# A nanobody against a TIGR03757 family protein, one mutation at a time

Target, a TIGR03757 family integrating conjugative element protein from Enterobacterales: MKFSKFLISLLAVAVQAPAATTVYTDSHHPPSNAASAQVVYLDAPDTVQHQIFGELPADPAQAEQTAKAIIQSPDWQQKQQQIGQAYQGVLQAYSLKLAKYPAVVFDDRYVVYGTADVAVAEARLAEFQGAR

Starting nanobody (VHH): QVQLQESGGGLVQPGGSLRLSCAASGFTFSAATMSWVRQAPGEGREWVSSIHASLGLPYYADSVKGRFTIARDNVKNTLYLLMDSLKSDDTAVYYCARLTLDEGGGLRGYWGQGTQVTVSS

This is the structural model for those sequences.
Amino acid sequence: MKFSKFLISLLAVAVQAPAATTVYTDSHHPPSNAASAQVVYLDAPDTVQHQIFGELPADPAQAEQTAKAIIQSPDWQQKQQQIGQAYQGVLQAYSLKLAKYPAVVFDDRYVVYGTADVAVAEARLAEFQGAR
Amino acid sequence: QVQLQESGGGLVQPGGSLRLSCAASGFTFSAATMSWVRQAPGEGREWVSSIHASLGLPYYADSVKGRFTIARDNVKNTLYLLMDSLKSDDTAVYYCARLTLDEGGGLRGYWGQGTQVTVSS
């Protein structure tokens, strides 16, 4: 998969846009060597919902009462925004037309599949570019 | 085979209302979290709303909160989006989606064909 990136030069110009590396993975494949990368967890919609609601009572009426209390809490707006951010991360992967995960994406241009380790992905990208 | 079929789109005036439907087949609908996603011309896909399987809990993007209502009918295997107080910014193709991670690391998801909503000003 290949993506075009617009080069943007700013008039205050000593600042260039930083190189962007993003790891797309899930909670079962933790990223490595990703200190300078963004990480998108594709299972985040499920994991964030579990963090917010936890284990609900087995009784349906009690579960509904517990969920309603959380939804009516003062911090519900922030919690709903966390869910939205999780879904937006998944949609980023679809907008890049990623076929699978884990994947490391460099500058929205290059994708290395099959690893969540940025150092491994960098080495594989260097081999690809050197062989061309 | 998973099938999702949207309907109910159309042309409306600002402030108007529409009801979108999505008929689902090929999977256990009641066990799935279902989503509405929209795409305006020249834009990326924007998450609109999701409804969780276990409690029917709805979640909404800030841009539609208070105006849109997601609902599901697990007997008819149908997902709904009730859209009120429509604005020109709501003009988009609306997709019904099941965003599921495959065991083999696939990221395909299941999408309907989309239904066009146009809010003319």

The site was largely helical. On one side, the binder's CDR2 met target residues Gln49, Phe53, Trp76, Ile83 and Tyr87. The binder's framework residues Val37, Trp47 and Trp111 lay along the target stretch from Gly84 to Tyr94, while CDR3 reached the target loops carrying Leu42, Asp43 and Tyr101.

Every structure and outcome here was predicted, and none rests on a binding measurement. Residues are numbered sequentially along each chain, without an antibody numbering scheme. Each mutant was made from and compared with the current lead, the best design up to that point.

## 1. Proline in place of Ser50

With proline in place of Ser50 in CDR2, the mutant scored far below the starting design. The serine had rested against the target's Tyr87, whereas the mutant could not be placed reliably on the target. Proline restricts the backbone and lacks an amide hydrogen, so it may have distorted the strand leading into the CDR2 loop. Ser50 stayed.

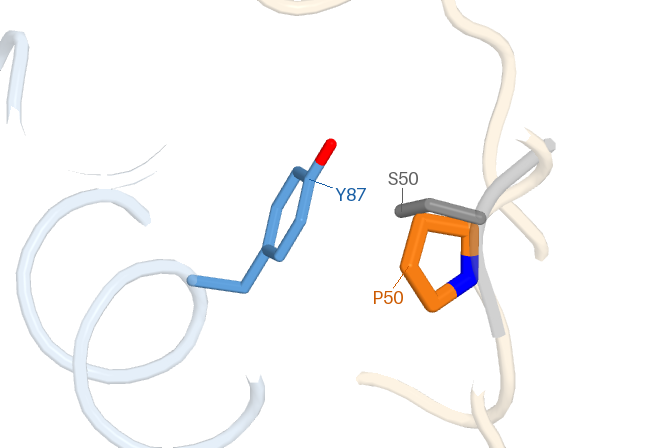
Proline in place of Ser50 beside target Tyr87, with the old side chain in gray, the new one in orange and the target in blue. Only one of the repeated predictions is pictured each time, with dashes for its possible hydrogen bonds; some don't hold up in repeat predictions, and the text doesn't count them.

## 2. Histidine in place of Tyr59

Histidine in place of Tyr59, also in CDR2, ranked lower than the current lead and was dropped. The tyrosine had hydrogen-bonded to the target's Gln49 and nestled among Phe53, Trp76 and Ile83. Histidine kept only Trp76 and Ile83, probably because its smaller ring could not span the patch. Binder Leu99 gained contact with target Val90, but the hydrogen bonds from binder His52, Tyr60 and Asp62 to target Gln49, Gln80 and Gln81, respectively, disappeared.

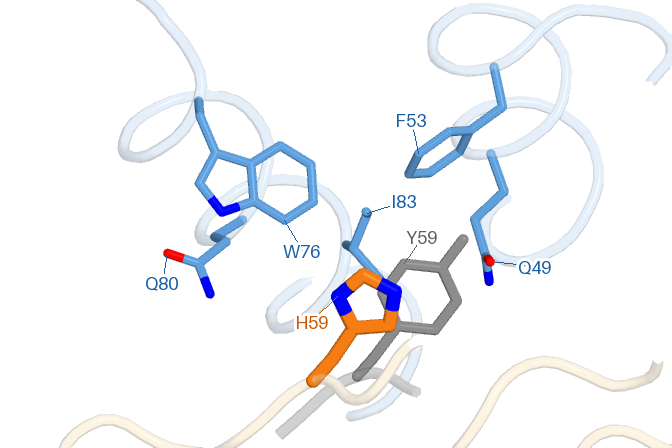
Histidine in place of Tyr59, with target Gln49, Phe53, Trp76, Gln80 and Ile83.

## 3. Lysine in place of Tyr59

The mutant with lysine in place of Tyr59 came out far behind in the prediction. No dependable bound arrangement emerged, so its contacts could not be read. A flexible, charged chain was presumably a poor substitute for an aromatic ring among mostly hydrophobic neighbours. Tyrosine was retained.

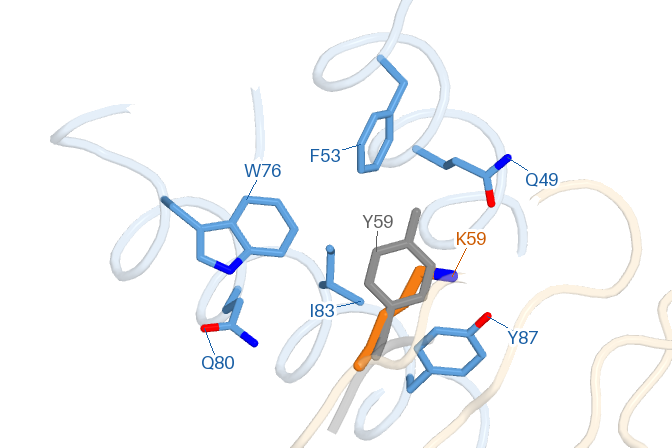
Lysine in place of Tyr59, shown with target Gln49, Phe53, Trp76, Ile83 and Tyr87.

## 4. Phenylalanine in place of Leu99

In CDR3, phenylalanine in place of Leu99 scored about level with the current lead. Leucine had touched the target's Tyr94, and the larger ring also reached Val90 and Leu91. Covering more hydrophobic surface brought no evident advantage, and the starting design remained the current lead.

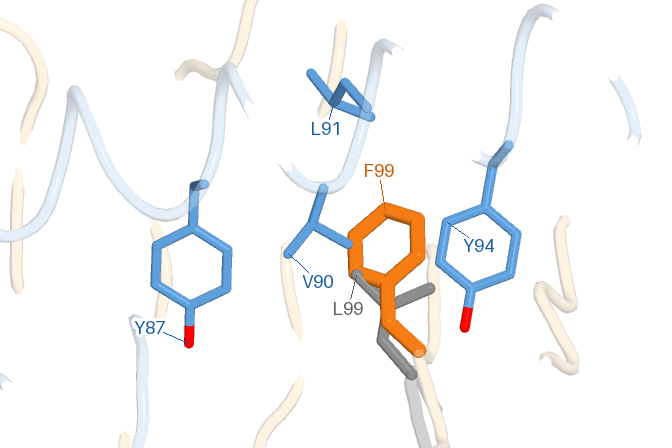
Phenylalanine in place of Leu99, near target Tyr87, Val90, Leu91 and Tyr94.

## 5. Isoleucine in place of Leu57

Isoleucine in place of Leu57 in CDR2 ranked higher, and this mutant became the current lead. Leucine had contacted the target's Phe53 and Ala67, while isoleucine met only Phe53, so the contacts did not explain the gain. Isoleucine branches closer to the backbone and favors extended conformations, which might have suited this position.

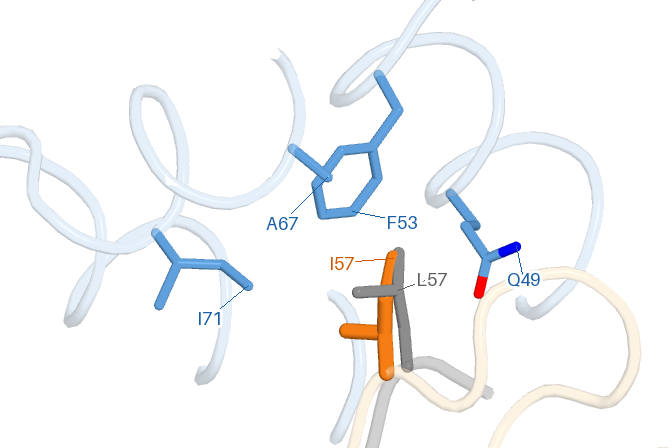
Isoleucine in place of Leu57, with target Gln49, Phe53, Ala67 and Ile71.

## 6. Histidine in place of Leu99

The ranking hardly moved with histidine in place of Leu99. Histidine preserved the contact with the target's Tyr94, reached Val90, and formed hydrogen bonds to Tyr94 and the backbone of Leu42. A polar group must shed water to enter an interface, and that cost may have offset the new bonds. Leu99 was kept.

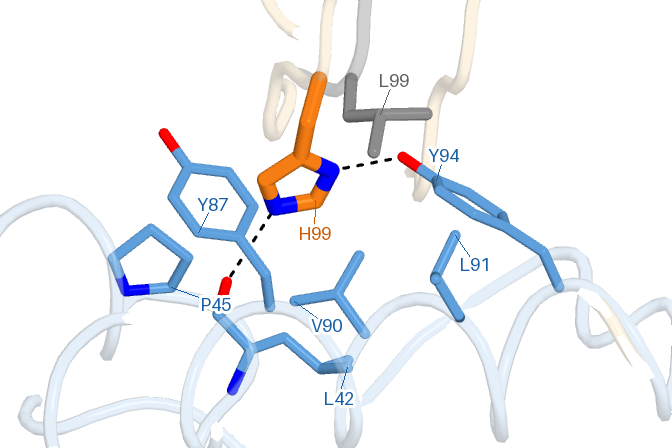
Histidine in place of Leu99, among target residues including Leu42, Val90 and Tyr94.

## 7. Threonine in place of Pro58

With threonine in place of Pro58 in CDR2, the mutant scored above the current lead and replaced it, carrying Ile57 along. Both residues only grazed the target's Trp76 and Gln80, so direct contact offered no explanation. Removing proline may have relaxed the backbone between the binder's Ile57 and Tyr59, both of which faced the target.

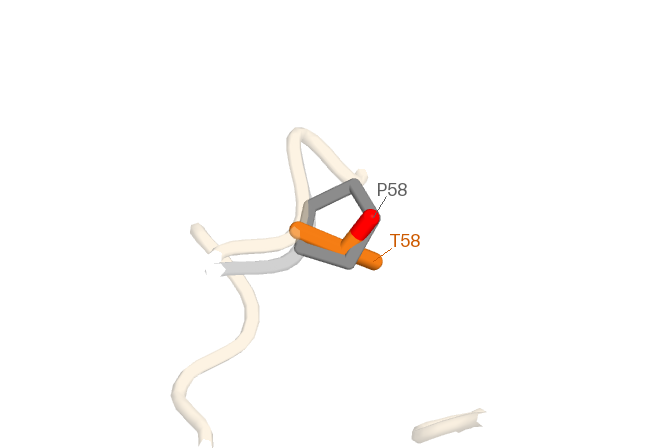
Threonine in place of Pro58, with no target residue near enough to be drawn.

## 8. Isoleucine in place of Leu101

Isoleucine in place of the binder's Leu101 came out roughly even in the prediction and was not adopted. Either isomer sat against the target's Leu42, Asp43 and Tyr101, suggesting that these loops accepted both shapes. Elsewhere in CDR3, the Asp102 backbone gained a hydrogen bond to target Tyr101, Leu99 reached target Leu91, and Leu107 met target Ala99, all without clear benefit.

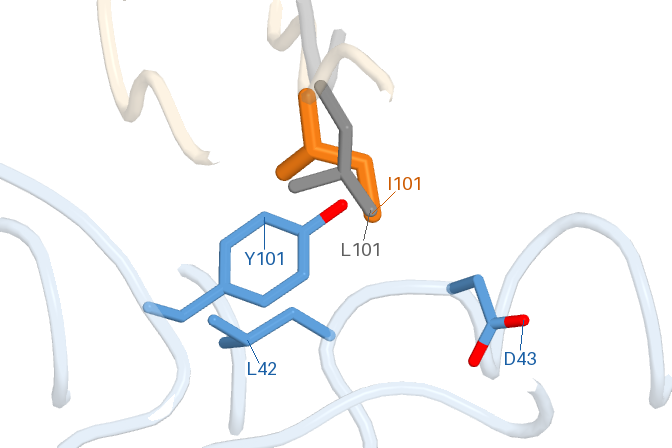
Isoleucine in place of binder Leu101, beside target Leu42, Asp43 and Tyr101.

## 9. Asparagine in place of Thr58

A mutant carrying asparagine in place of Thr58 ranked alongside the current lead. Like threonine, asparagine merely skimmed the target's Trp76 and Gln80. Binder His52 gained a hydrogen bond to target Tyr87, while binder Lys65 lost contact with target Gln77. The tie supported the idea that the earlier gain at this position came from removing proline. Thr58 stayed.

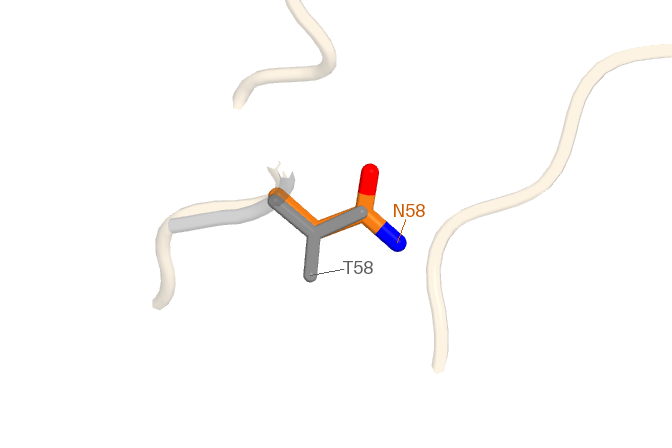
Asparagine in place of Thr58, with no target residue within drawing distance.

## 10. Tyrosine in place of Thr33

In CDR1, tyrosine in place of Thr33 scored below the current lead and was set aside. The small threonine had only brushed the target's Tyr87. Tyrosine extended to target Gln49, and binder His52 lost both its hydrogen bond and its contact with that residue, as though crowded out. Binder Trp47 also lost target Ile83, although binder Leu107 picked up target Tyr101.

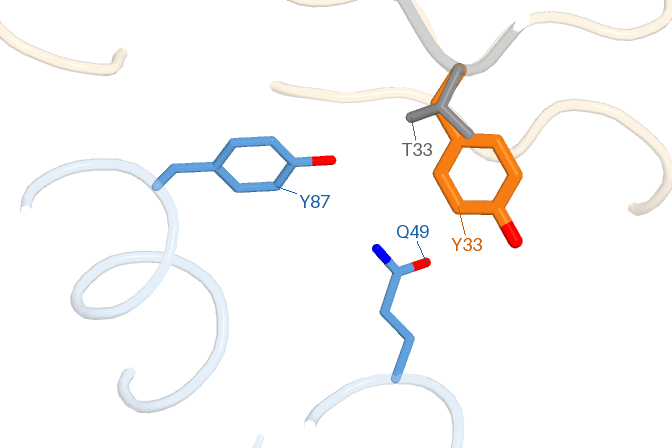
Tyrosine in place of Thr33, with target Gln49 and Tyr87.

## 11. Tyrosine in place of Gly109

Tyrosine in place of Gly109 in CDR3 left the ranking essentially unchanged. Glycine had scarcely reached the target's Tyr94, whereas the new ring leaned against it, and binder Leu99 added contact with target Val90. Other binder residues already covered that target tyrosine, perhaps leaving little to gain. The mutation was not carried forward.

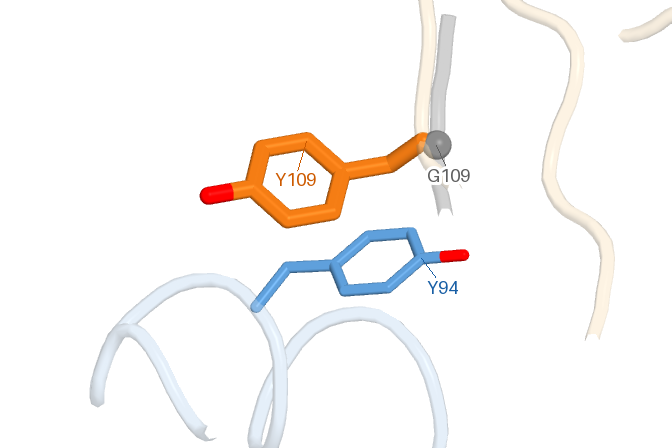
Tyrosine in place of Gly109, next to target Tyr94.

## 12. Arginine in place of Gly109

With arginine in place of Gly109, the mutant scored on a par with the current lead. Arginine also lay against the target's Tyr94. Binder Leu99 gained target Leu91, and binder Leu107 gained target Ala99 and Tyr101. Since glycine, an aromatic ring and a charged chain fared alike, the position appeared permissive. Glycine remained.

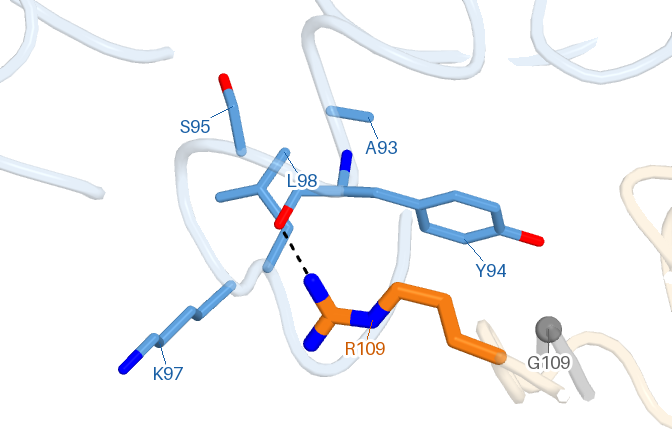
Arginine in place of Gly109, near target Ala93, Tyr94, Ser95, Lys97 and Leu98.

## 13. Phenylalanine in place of Thr33

Phenylalanine in place of Thr33 ranked far lower than the current lead, so threonine was kept. As with tyrosine, the ring met the target's Gln49 while binder His52 lost its hydrogen bond and contact there. A new contact between binder Leu107 and target Ala93 did not compensate. Both mutants pointed to aromatic bulk as the problem, though the contacts did not show why phenylalanine cost more.

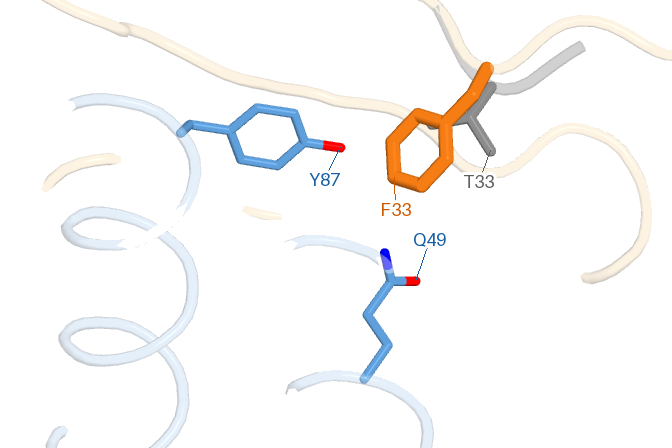
Phenylalanine in place of Thr33, with target Gln49 and Tyr87.

## 14. Asparagine in place of Gly106

Asparagine in place of Gly106 in CDR3 came out neither clearly ahead nor behind in the prediction. Both residues made only glancing contact with the target's Ala99, Lys100 and Tyr101. The added amide apparently found no partner, and the current lead was unchanged.

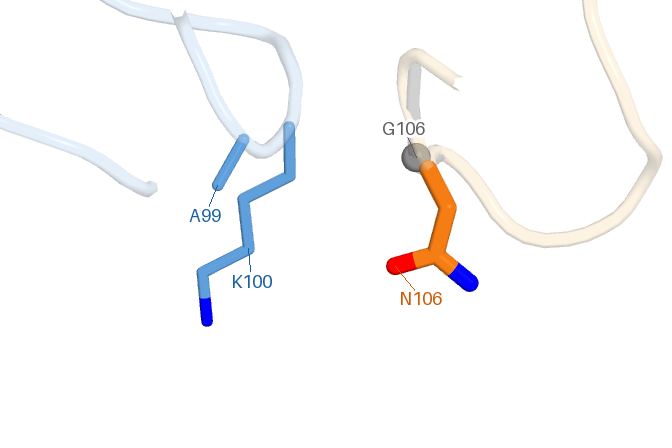
Asparagine in place of Gly106, near target Ala99 and Lys100.

## 15. Tyrosine in place of His52

The mutant with tyrosine in place of His52 in CDR2 came out ahead in the prediction and became the current lead. Histidine had touched and hydrogen-bonded to the target's Gln49. Tyrosine gave up that bond but kept the contact, and it also settled against target Pro45 and Tyr87, hydrogen-bonding to Tyr87 and the Pro45 backbone. The longer side chain seemed to bridge these helical parts of the site, which may have outweighed binder Tyr59 losing contact with target Phe53.

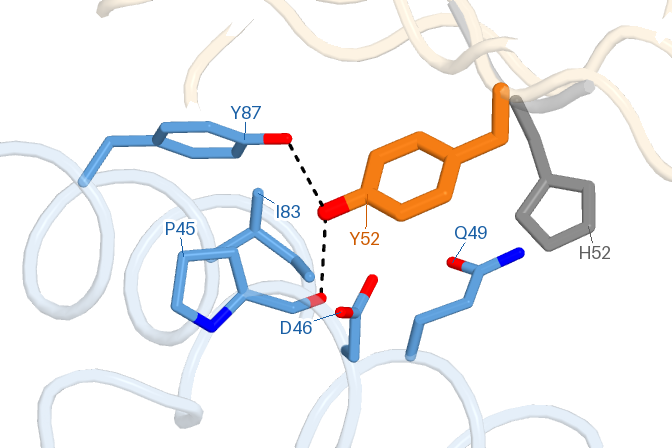
Tyrosine in place of His52, with target Pro45, Asp46, Gln49, Ile83 and Tyr87.

## 16. Glutamate in place of Tyr59

Glutamate in place of Tyr59 scored far below the current lead and was discarded. It still touched the target's Trp76 and Ile83, but lost tyrosine's contacts with Gln49 and Gln80, including the hydrogen bond to Gln49. Binder Tyr52 no longer rested against target Pro45 and Tyr87, and binder Asp62 lost its bond to target Gln81.

New hydrogen bonds from binder Ser50 to target Tyr87 and from binder Lys65 to target Gln80 did not make up the difference, nor did binder Leu55 reaching target Ala63. Together with histidine and lysine, this result suggested that the patch needed a large, neutral ring with a polar tip.

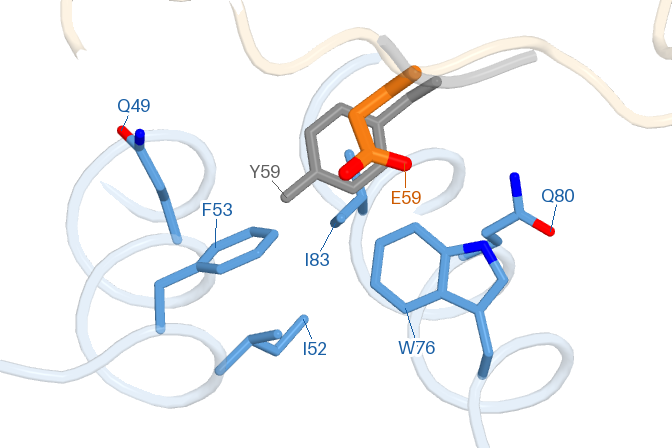
Glutamate in place of Tyr59, among target Gln49, Ile52, Phe53, Trp76, Gln80 and Ile83.

## The final design

The best design was mutant 15, which combined tyrosine in place of His52, isoleucine in place of Leu57 and threonine in place of Pro58, all in CDR2. It ranked far higher than the starting nanobody, and its interface was predicted with confidence.

Final nanobody: QVQLQESGGGLVQPGGSLRLSCAASGFTFSAATMSWVRQAPGEGREWVSSIYASLGITYYADSVKGRFTIARDNVKNTLYLLMDSLKSDDTAVYYCARLTLDEGGGLRGYWGQGTQVTVSS

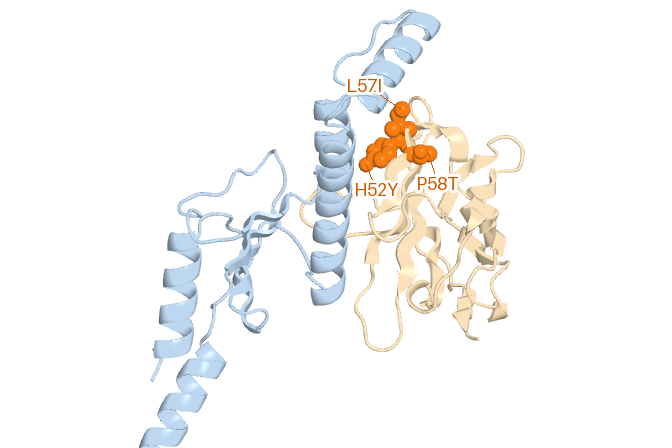
The whole final complex, with the target in pale blue, the binder in pale orange and the changed side chains Tyr52, Ile57 and Thr58 as orange spheres.

## What this target wants from a binder

The predictions favored tyrosines at binder positions 52 and 59, each combining ring contacts with hydrogen bonding. Tyr52 linked target Pro45 and Tyr87, while Tyr59 lay against target Trp76 and Ile83 and bonded to Gln49. Nearby, the predictions preferred isoleucine over leucine at binder position 57, facing target Phe53, and threonine or asparagine over proline at 58.

The binder's framework also carried much of the modelled interface, although it was never varied. Its Val37, Trp47 and Trp111 supplied hydrophobic contact along target Ile83 to Tyr94, while its Asp62, Lys65 and Tyr60 backbone hydrogen-bonded to target glutamines. In CDR3, Leu101 and Leu107 covered target Leu42, and Gly105 paired backbone to backbone with target Tyr101. The mutations tried at binder positions 99, 101, 106 and 109 were tolerated without benefit, even when they added contacts.

The predictions disfavored proline at binder position 50, an aromatic ring in place of the small Thr33, and histidine, lysine or glutamate in place of Tyr59.